The surface of the target that the binder covered was broad and mostly nonpolar. Helices and strands of the target supplied aromatic, aliphatic and proline side chains to it, with several arginines among them. The target was an AMP-binding protein from Desulfovibrionaceae, and the sequence used may be a single domain of it. The binder was a 65-residue minibinder. Structures and outcomes alike were computed by a structure prediction model, and no experiment has tested them.

Target sequence: MKSTTHEKLRPSRYRDYMAAYAINVPANYNFAYDFLDARAAEEPDRLAMIHVDDGGTRREYSFGFFQKESMKLASALSAKGVKKGDRVMLILYRRMEYWVSMLALCRIGALPIPSPSLLTPHDIEFRVNFAKVSCVICEDSLTARVEAAKPKCPSLQLLIDIPS

Starting binder sequence: SDDLSEYEPFQLADNLVLFYKPETGSGFVVFLDKDDEPEILRFDNFQALLQFIFENVEEFRFSFS

Backbone model:
């Protein structure tokens, strides 16, 4: 029996999905290597995400796009010393690079700490110390605020800006 | 029930708000349906959230507002 897939199915599907996910997830599962890479290998052009900007311009991003970009970013982060278990704060407001960063951290086994973008240096200091953040990934426009907080953040070893 | 004061909201999409603990990055998402009660979907790790997002592309629009 077929049903319409475009209405309220996604919340029901989410619960079914999480139940199946929890039951069938193997030990050492990694979403980027075990799902994203497999999907990108089989269907690189398959739609993975839709982004709509403030002007209403719709852009579609494929699994191949996320595979390629997340591998590039993971390699760059690893070269700069980001390791499995590191807590990495993301100060990236509604940019596609936010999701690329999430996937790159998944590849490394680092832990993403989401953050709002409107933070003072004191707000950054509090959040970094509270979560024991070792690396901040942020937009170029925010680097000065993070640098201002850094002297009071003993865990913070690395600041990475995402090119615009 | 969990104490929401330990969590910070972060809007992931027009219809999806993440609540997370800054220290660990664990939390839950609130799925906002304009016509129904909000639904709370919990996760212990971001990989489950990633799978949900990337498997349900038609349900989410990631936008500036």
């Amino acid at each position: 029996m077929k049903s319409t897939t475009h209405e309220k199915l996604r919340p029901s599907r989410y619960r079914d999905y999480m139940a199946a996910y929890a039951i069938n997830v193997p030990a050492n599962y990694n979403f980027a290597y075990d799902f994203l890479d497999a999907r990108a290998a089989e269907e690189p052009d398959r739609l993975a995400m839709i982004h709509v900007d403030d002007g209403g311009t719709r852009r579609e991003y494929s699994f191949g796009f996320f595979q390629k970009e997340s591998m590039k970013l993971a390699s760059a982060l690893s070269a700069k010393g980001v390791k499995k278990g590191d807590r990495v704060m993301l100060i990236l407001y509604r940019r596609m690079e936010y999701w690329v960063s999430m996937l790159a951290l998944c590849r490394i086994g680092a832990l993403p700490i989401p953050s709002p973008s409107l933070l003072t240096p004191h707000d950054i200091e509090f959040r970094v110390n509270f979560a024991k953040v070792s690396c901040v990934i942020c937009e170029d426009s925010l680097t000065a605020r993070v640098e201002a907080a850094k002297p009071k953040c003993p865990s913070l070893q690395l600041l990475i800006d995402i090119p615009s | 029930s969990d104490d929401l004061s330990e969590y910070e909201p972060f809007q992931l999409a027009d219809n999806l708000v993440l609540f997370y603990k800054p220290e660990t990055g664990s939390g839950f998402v609130v799925f906002l349906d304009k016509d129904d009660e909000p639904e709370i979907l919990r996760f212990d790790n971001f990989q489950a959230l990633l799978q949900f997002i990337f498997e349900n592309v038609e349900e989410f629009r990631f936008s500036f507002s």

In the starting design, the binder's only helix supplied much of the modelled contact. L50 and F54 sat among the target's F31, W99, L103 and neighboring nonpolar residues, F46 lay against M102 and P112, and V57 touched L47, A48 and M49. Strand 1 added F10 and L12 against the target's Y98, and E8 formed a salt bridge with R127. Y20, on strand 2, met P114, while F62 and F64, near the binder's C-terminus, ran beside the target's M49 to V52 stretch. This was the first working design, and each candidate below was compared with the working design of its moment.

## Candidate 1: Y20F

Y20 sat on strand 2 of the binder, where its side chain lay against the target's P114 and hydrogen-bonded to that residue's backbone. The mutation removed only the hydroxyl group. The candidate was predicted to bind about as well as the working design, which stayed unchanged. F20 still rested on P114 but had lost the hydrogen bond, and the binder's F10 gained contact with P116. The retained nonpolar contact may have been enough to offset the loss here.

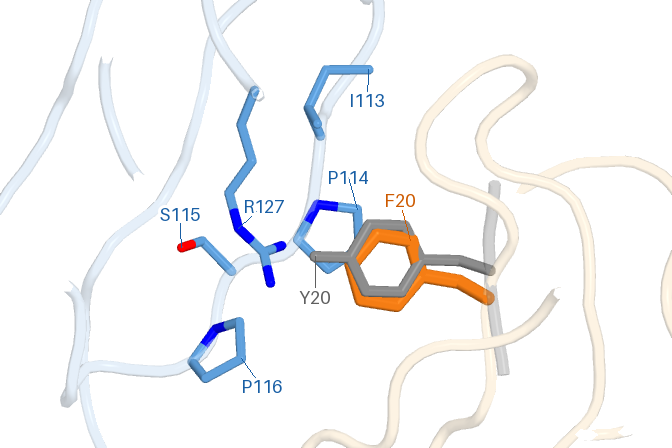
Close-up of Y20F, with the old side chain in gray, the new one in orange and target residues I113, P114, S115, P116 and R127 in blue. These views use one predicted model apiece and draw its polar contacts as dashes; the description keeps to bonds found in a majority of the models.

## Candidate 2: Q47N

Q47, on the binder's helix, hydrogen-bonded through its side chain to the backbone of the target's F31 and touched C106. Asparagine keeps the amide but is shorter. This candidate outperformed the working design in silico, and Q47N was carried forward. N47 bonded to the backbone of both Y29 and F31 and nestled against Y29, N30 and F31. The pose also shifted: L41 and R42 of the binder now met I23, while Y20 lost its hydrogen bond to P114. A shorter amide probably suited this polar stretch of target backbone better.

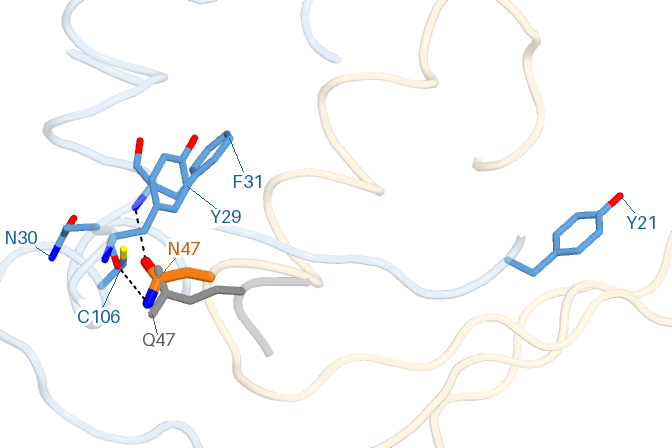
Close-up of Q47N beside target residues Y21, Y29, N30, F31 and C106.

## Candidate 3: R42E and S65M

R42, on strand 4, paired backbone to backbone with the target's Y21 and I23. S65, the binder's last residue, made only marginal contact with D54 and R94. Both were changed together, R42 to glutamate and S65 to methionine. The candidate was predicted to bind worse, and neither mutation was kept. The backbone of E42 now hydrogen-bonded to Y14 instead, and M65 touched no more than S65 had. Elsewhere, N47 lost its bond to the Y29 backbone. The lost strand pairing may have contributed, but the two mutations were not tested apart.

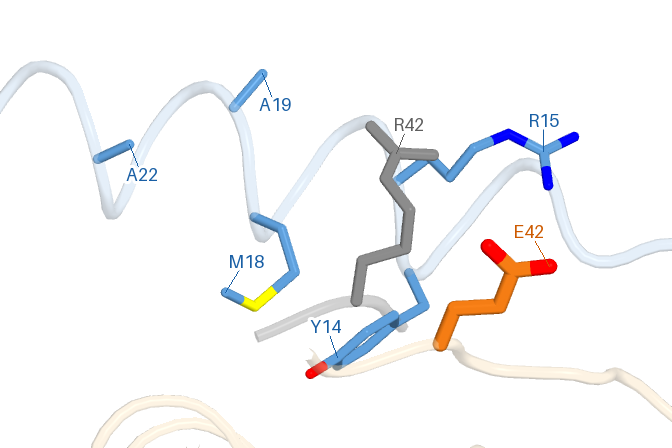
Close-up of R42E beside target residues Y14, R15, M18, A19 and A22.

## Candidate 4: N47F

The asparagine gained earlier was replaced by phenylalanine. In the working design, N47 held the backbone of the target's Y29 and F31 by hydrogen bonds and lay against Y29, N30 and F31. The candidate was expected to be a far weaker binder, and N47 stayed. The model could not place the altered binder with confidence, so no new contacts can be described. A likely reason is that a phenylalanine side chain cannot form the hydrogen bonds that asparagine made there.

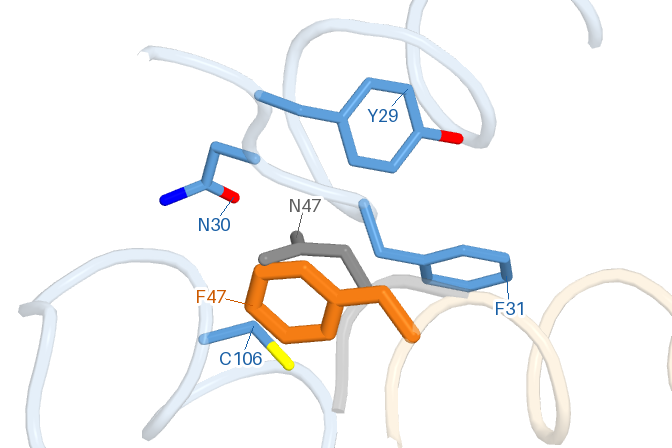
Close-up of N47F beside target residues Y29, N30, F31 and C106.

## Candidate 5: E37S and L50I

E37 sat in a binder loop without steady contact with the target. L50, on the helix, was buried against F31, W99, L103 and C106. The candidate paired serine at 37 with isoleucine at 50. It underperformed the working design by a wide margin in silico, and both mutations were dropped. No reliable pose emerged, leaving no contacts to compare. Isoleucine is as nonpolar as leucine but branches differently, so shape may have mattered at position 50, although E37S could have played a part.

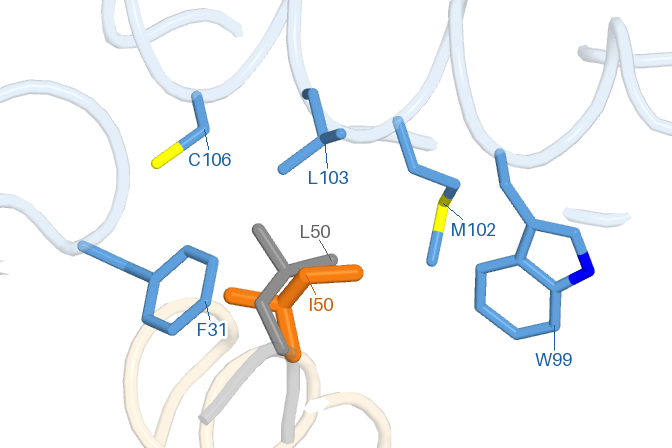
Close-up of L50I beside target residues F31, W99, M102, L103 and C106.

## Candidate 6: F54M and F64Y

F54, on the helix, filled a nonpolar site made by the target's F31, A48, M49, F63, F66 and L103. F64, in the C-terminal loop, lay against H51. Methionine replaced the first and tyrosine the second. The pair was predicted to bind worse than the working design, which was retained. M54 kept F31, F63 and F66 but lost A48, M49 and L103, whereas Y64 added D53 and R95 to H51. Methionine has no aromatic ring to fill the site as phenylalanine did, a plausible cause, though the effects of the two mutations remained mixed.

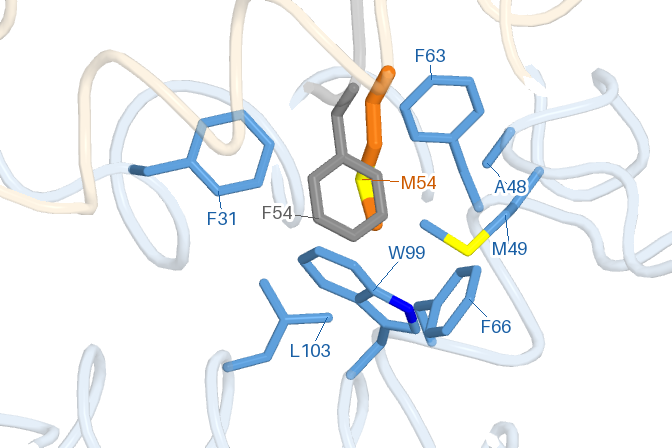
Close-up of F54M beside target residues F31, A48, M49, F63, F66, W99 and L103.

## Candidate 7: E37D

Here the loop residue E37 was changed alone, to aspartate. It had no steady contact with the target, and the mutation shortened the side chain while keeping its negative charge. Predicted binding was about level with that of the working design, which was left as it was. D37 also found no steady partner on the target, although the overall pose moved somewhat. With charge preserved and no contact to lose, little change would be expected.

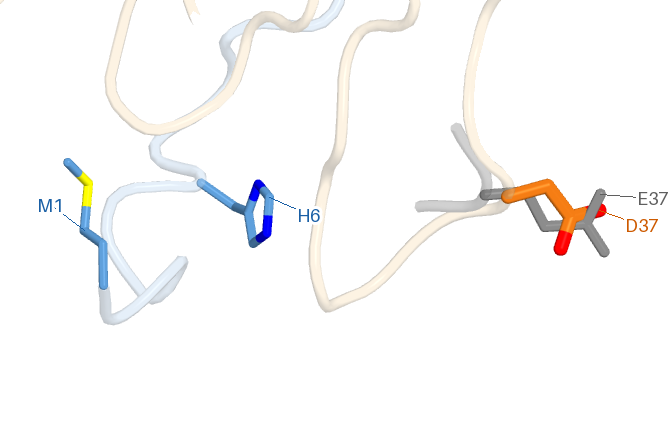
Close-up of E37D beside target residues M1 and H6.

## Candidate 8: L50E

L50 was changed again, this time alone and to glutamate. The leucine it replaced lay on the binder's helix against the target's F31, W99, L103 and C106. The candidate was expected to be a much weaker binder, and L50 was kept. Once more the model gave no dependable placement, so the new side chain's surroundings could not be read. Placing a negative charge among these largely nonpolar residues was probably unfavorable.

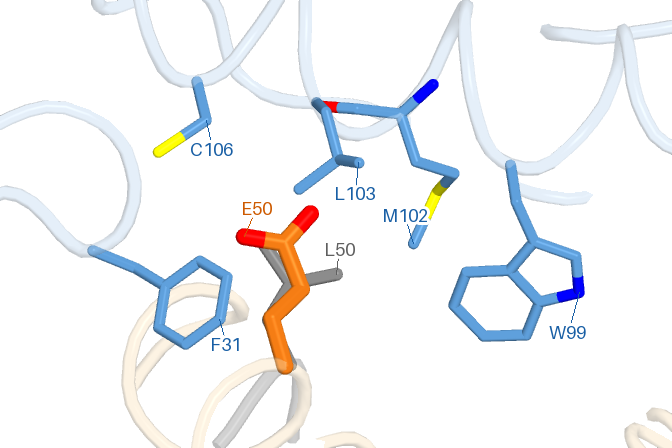
Close-up of L50E beside target residues F31, W99, M102, L103 and C106.

## Candidate 9: F64M

F64, in the C-terminal loop, rested on the target's H51 in the working design. Methionine substituted a flexible, nonpolar chain for the aromatic ring. The result was close to a tie in predicted binding, so F64 remained. M64 gave up the contact with H51 but paired backbone to backbone with V52. F28 and I40 of the binder also picked up M18 and Y17. These gains may have balanced the lost ring contact.

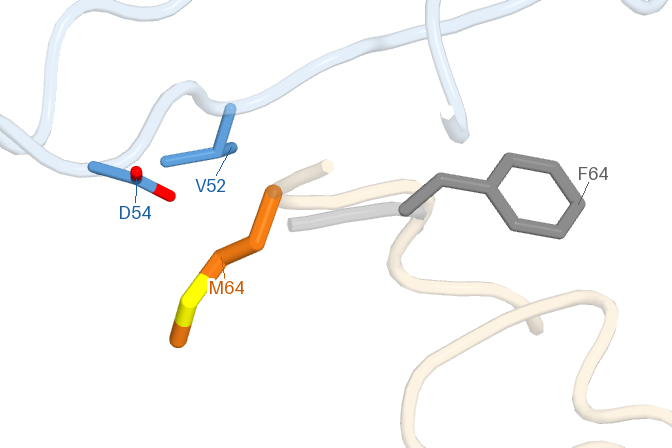
Close-up of F64M, with the old binder laid onto the new pose, beside target residues V52 and D54.

## Candidate 10: F54L and F62M

F54 filled the site formed by F31, A48, M49, F63, F66 and L103 of the target, while F62, in the C-terminal loop, only grazed I50. Leucine was placed at 54 and methionine at 62. In silico the candidate fell far behind the working design, and neither mutation was adopted. The complex could not be modelled with confidence, so its contacts say nothing about the cause. Leucine is smaller than phenylalanine and may have left the site underfilled, but a contribution from F62M cannot be excluded.

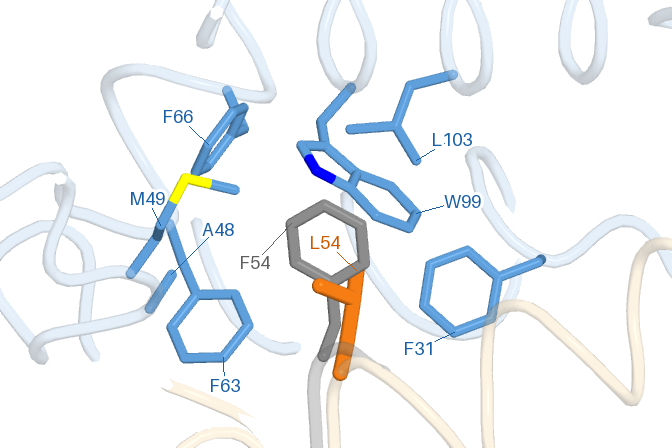
Close-up of F54L beside target residues F31, A48, M49, F63, F66, W99 and L103.

## Candidate 11: E39D

E39 sat on strand 4 and had no steady contact with the target. Aspartate kept the charge on a shorter side chain. The candidate was predicted to bind about equally well, and the working design stood. D39 came only marginally close to Y21, while L4 and I40 of the binder gained contact with Y14 and Y17. Those additions brought no clear predicted benefit, and the contacts do not explain why.

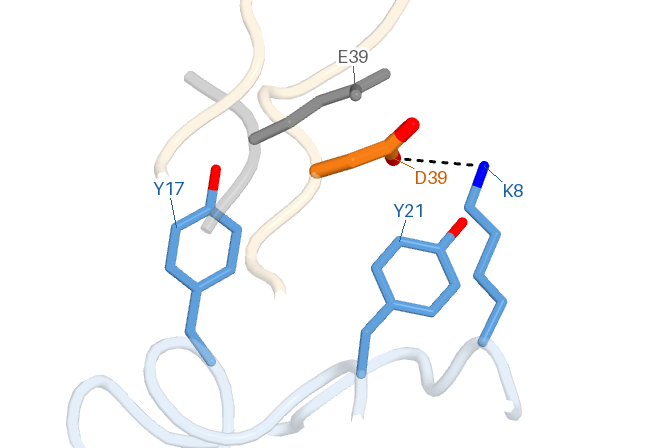
Close-up of E39D beside target residues K8, Y17 and Y21.

## Candidate 12: A48H

The binder's A48, on the helix, fitted against I23 and V25 of the target. Histidine brought a larger and more polar side chain to the same place. This candidate was predicted to bind worse, so the alanine was retained. H48 lay against Y21 instead, and the pose shifted. L41 and F52 of the binder lost I23, as did the backbone pairing of R42. The added bulk probably did not fit where the small alanine had.

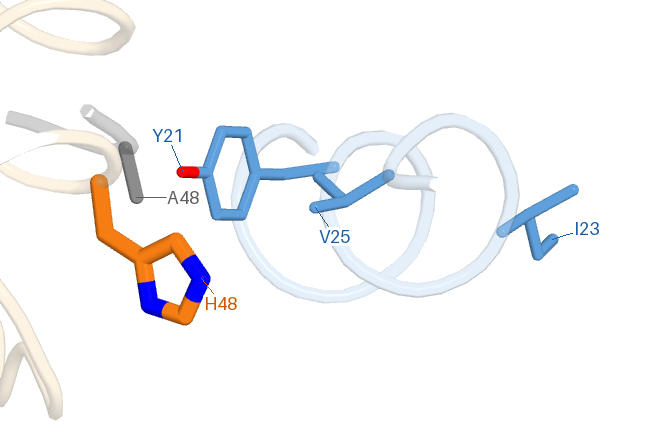
Close-up of A48H beside target residues Y21, I23 and V25.

## Candidate 13: F46W

F46, near the start of the binder's helix, lay across the target's M102 and P112. Tryptophan offered a larger aromatic surface. The candidate was expected to be a stronger binder than the working design, and F46W joined Q47N in it. W46 kept M102 and P112 and reached P114 as well. Y20 regained its hydrogen bond to the P114 backbone, while P22 lost contact with I113. The wider ring system likely covered more of this nonpolar, proline-rich patch.

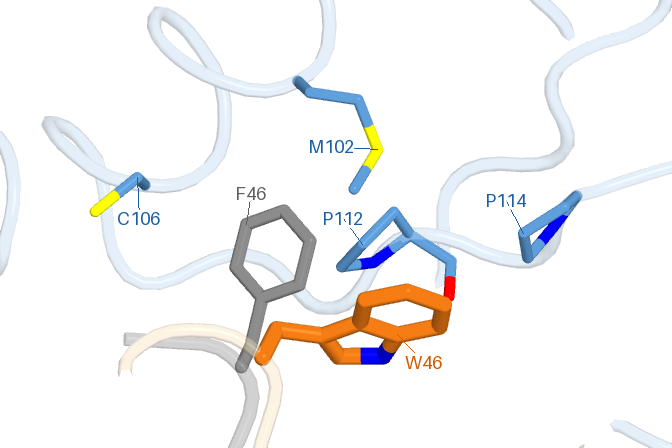
Close-up of F46W beside target residues M102, C106, P112 and P114.

## Candidate 14: L41E and V57T

L41, on strand 4, had no steady contact with the target at this stage. V57, toward the end of the helix, touched the target's L47, A48 and M49. The candidate combined glutamate at 41 with threonine at 57. It outperformed the working design in silico, and both mutations were carried forward. E41 now touched I23. T57 gave up L47 and M49 but hydrogen-bonded through its side chain to the backbone of the target's A48, and F64 paired with the V52 backbone. Threonine's ability to form a bond that valine could not may have helped, though the share due to each mutation is unknown.

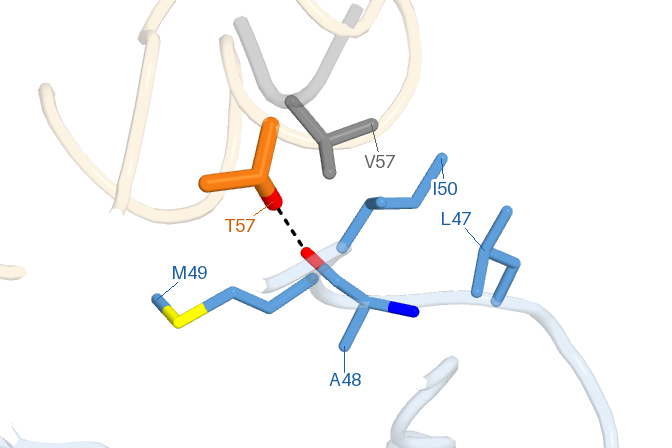
Close-up of V57T beside target residues L47, A48, M49 and I50.

## Candidate 15: Y20F

The mutation at Y20 was tried again, now in the altered working design. There Y20 lay against I113 and P114 and hydrogen-bonded to the P114 backbone. This time the candidate was predicted to bind worse, and the tyrosine stayed. F20 kept P114 but lost both I113 and the hydrogen bond. F62 gained M49 and paired with the V52 backbone, while F64 lost M49 and W99. The missing hydrogen bond may have mattered more in this context, since its loss had made little predicted difference before.

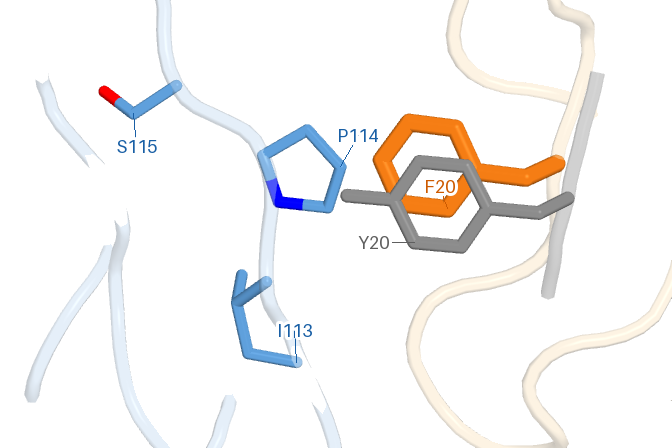
Close-up of Y20F beside target residues I113, P114 and S115.

## Candidate 16: N47Q

This mutation restored the starting residue at position 47 on the helix. N47 hydrogen-bonded to the backbone of the target's Y29 and F31 and lay against Y29 and N30. The candidate was expected to be a far weaker binder, and the asparagine was kept. Q47 preserved both hydrogen bonds and touched N30 and C106, but the pose shifted and the binder's A48 lost V25. The contacts only partly explain so large a drop. The longer side chain may simply have fitted less well.

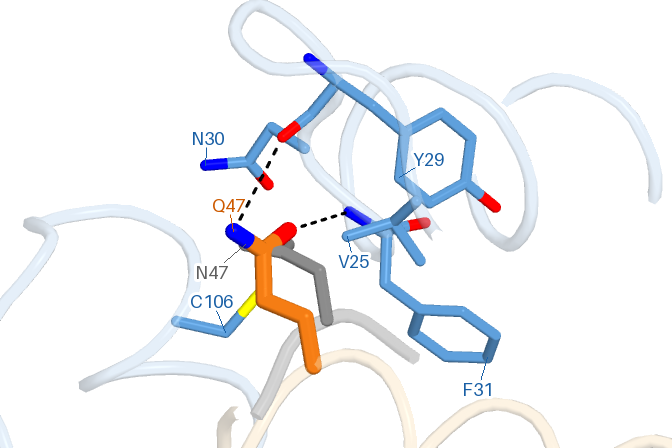
Close-up of N47Q beside target residues V25, Y29, N30, F31 and C106.

## The resulting design

The best design overall carried L41E, F46W, Q47N and V57T, and was expected to be a far stronger binder than the starting one.

Best binder sequence: SDDLSEYEPFQLADNLVLFYKPETGSGFVVFLDKDDEPEIERFDNWNALLQFIFENTEEFRFSFS

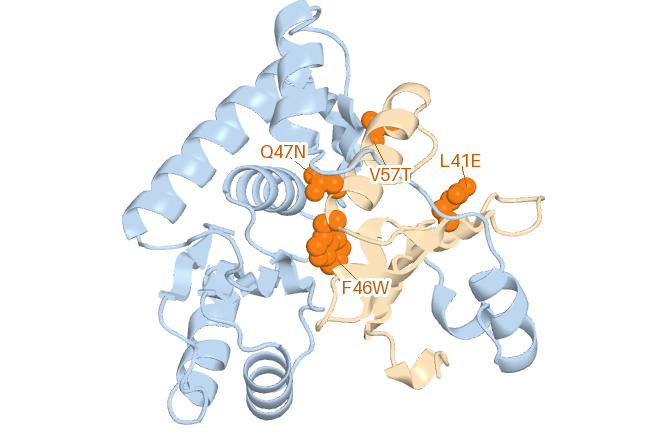
The whole final complex, with the target in pale blue, the binder in pale orange and the side chains that differ from the start as orange spheres.

## What this target favored

The predictions favored a binder helix that set nonpolar side chains against the target's F31, W99, M102 and L103. Position 50 called for leucine: glutamate was heavily penalized, and isoleucine fared just as badly, though alongside another mutation. Position 54 appeared to want phenylalanine, since methionine and leucine both came with losses, again in paired mutations. At position 46, a broad aromatic side chain was favored, with tryptophan ahead of phenylalanine against M102, P112 and P114.

Position 47 needed a short amide facing the backbone of Y29 and F31. Phenylalanine was strongly disfavored there, and glutamine ranked below asparagine in both comparisons, even when it kept the hydrogen bonds. Next to it, small, nonpolar alanine at 48 was preferred to histidine. Tyrosine at 20 was worth keeping for P114, though its predicted value depended on the rest of the design. Glutamate at 41 and threonine at 57 were favored only as a pair.

Acid-for-acid changes at 37 and 39 made little predicted difference, as did methionine at 64. The predictions therefore advise against charge at 50, bulk at 48, and either an aromatic or a longer amide at 47. They also urge caution with R42, whose backbone pairing with Y21 and I23 was lost in a weaker candidate that carried a second mutation. The modelled salt bridge between the binder's E8 and the target's R127 persisted from start to finish, but its importance was never tested.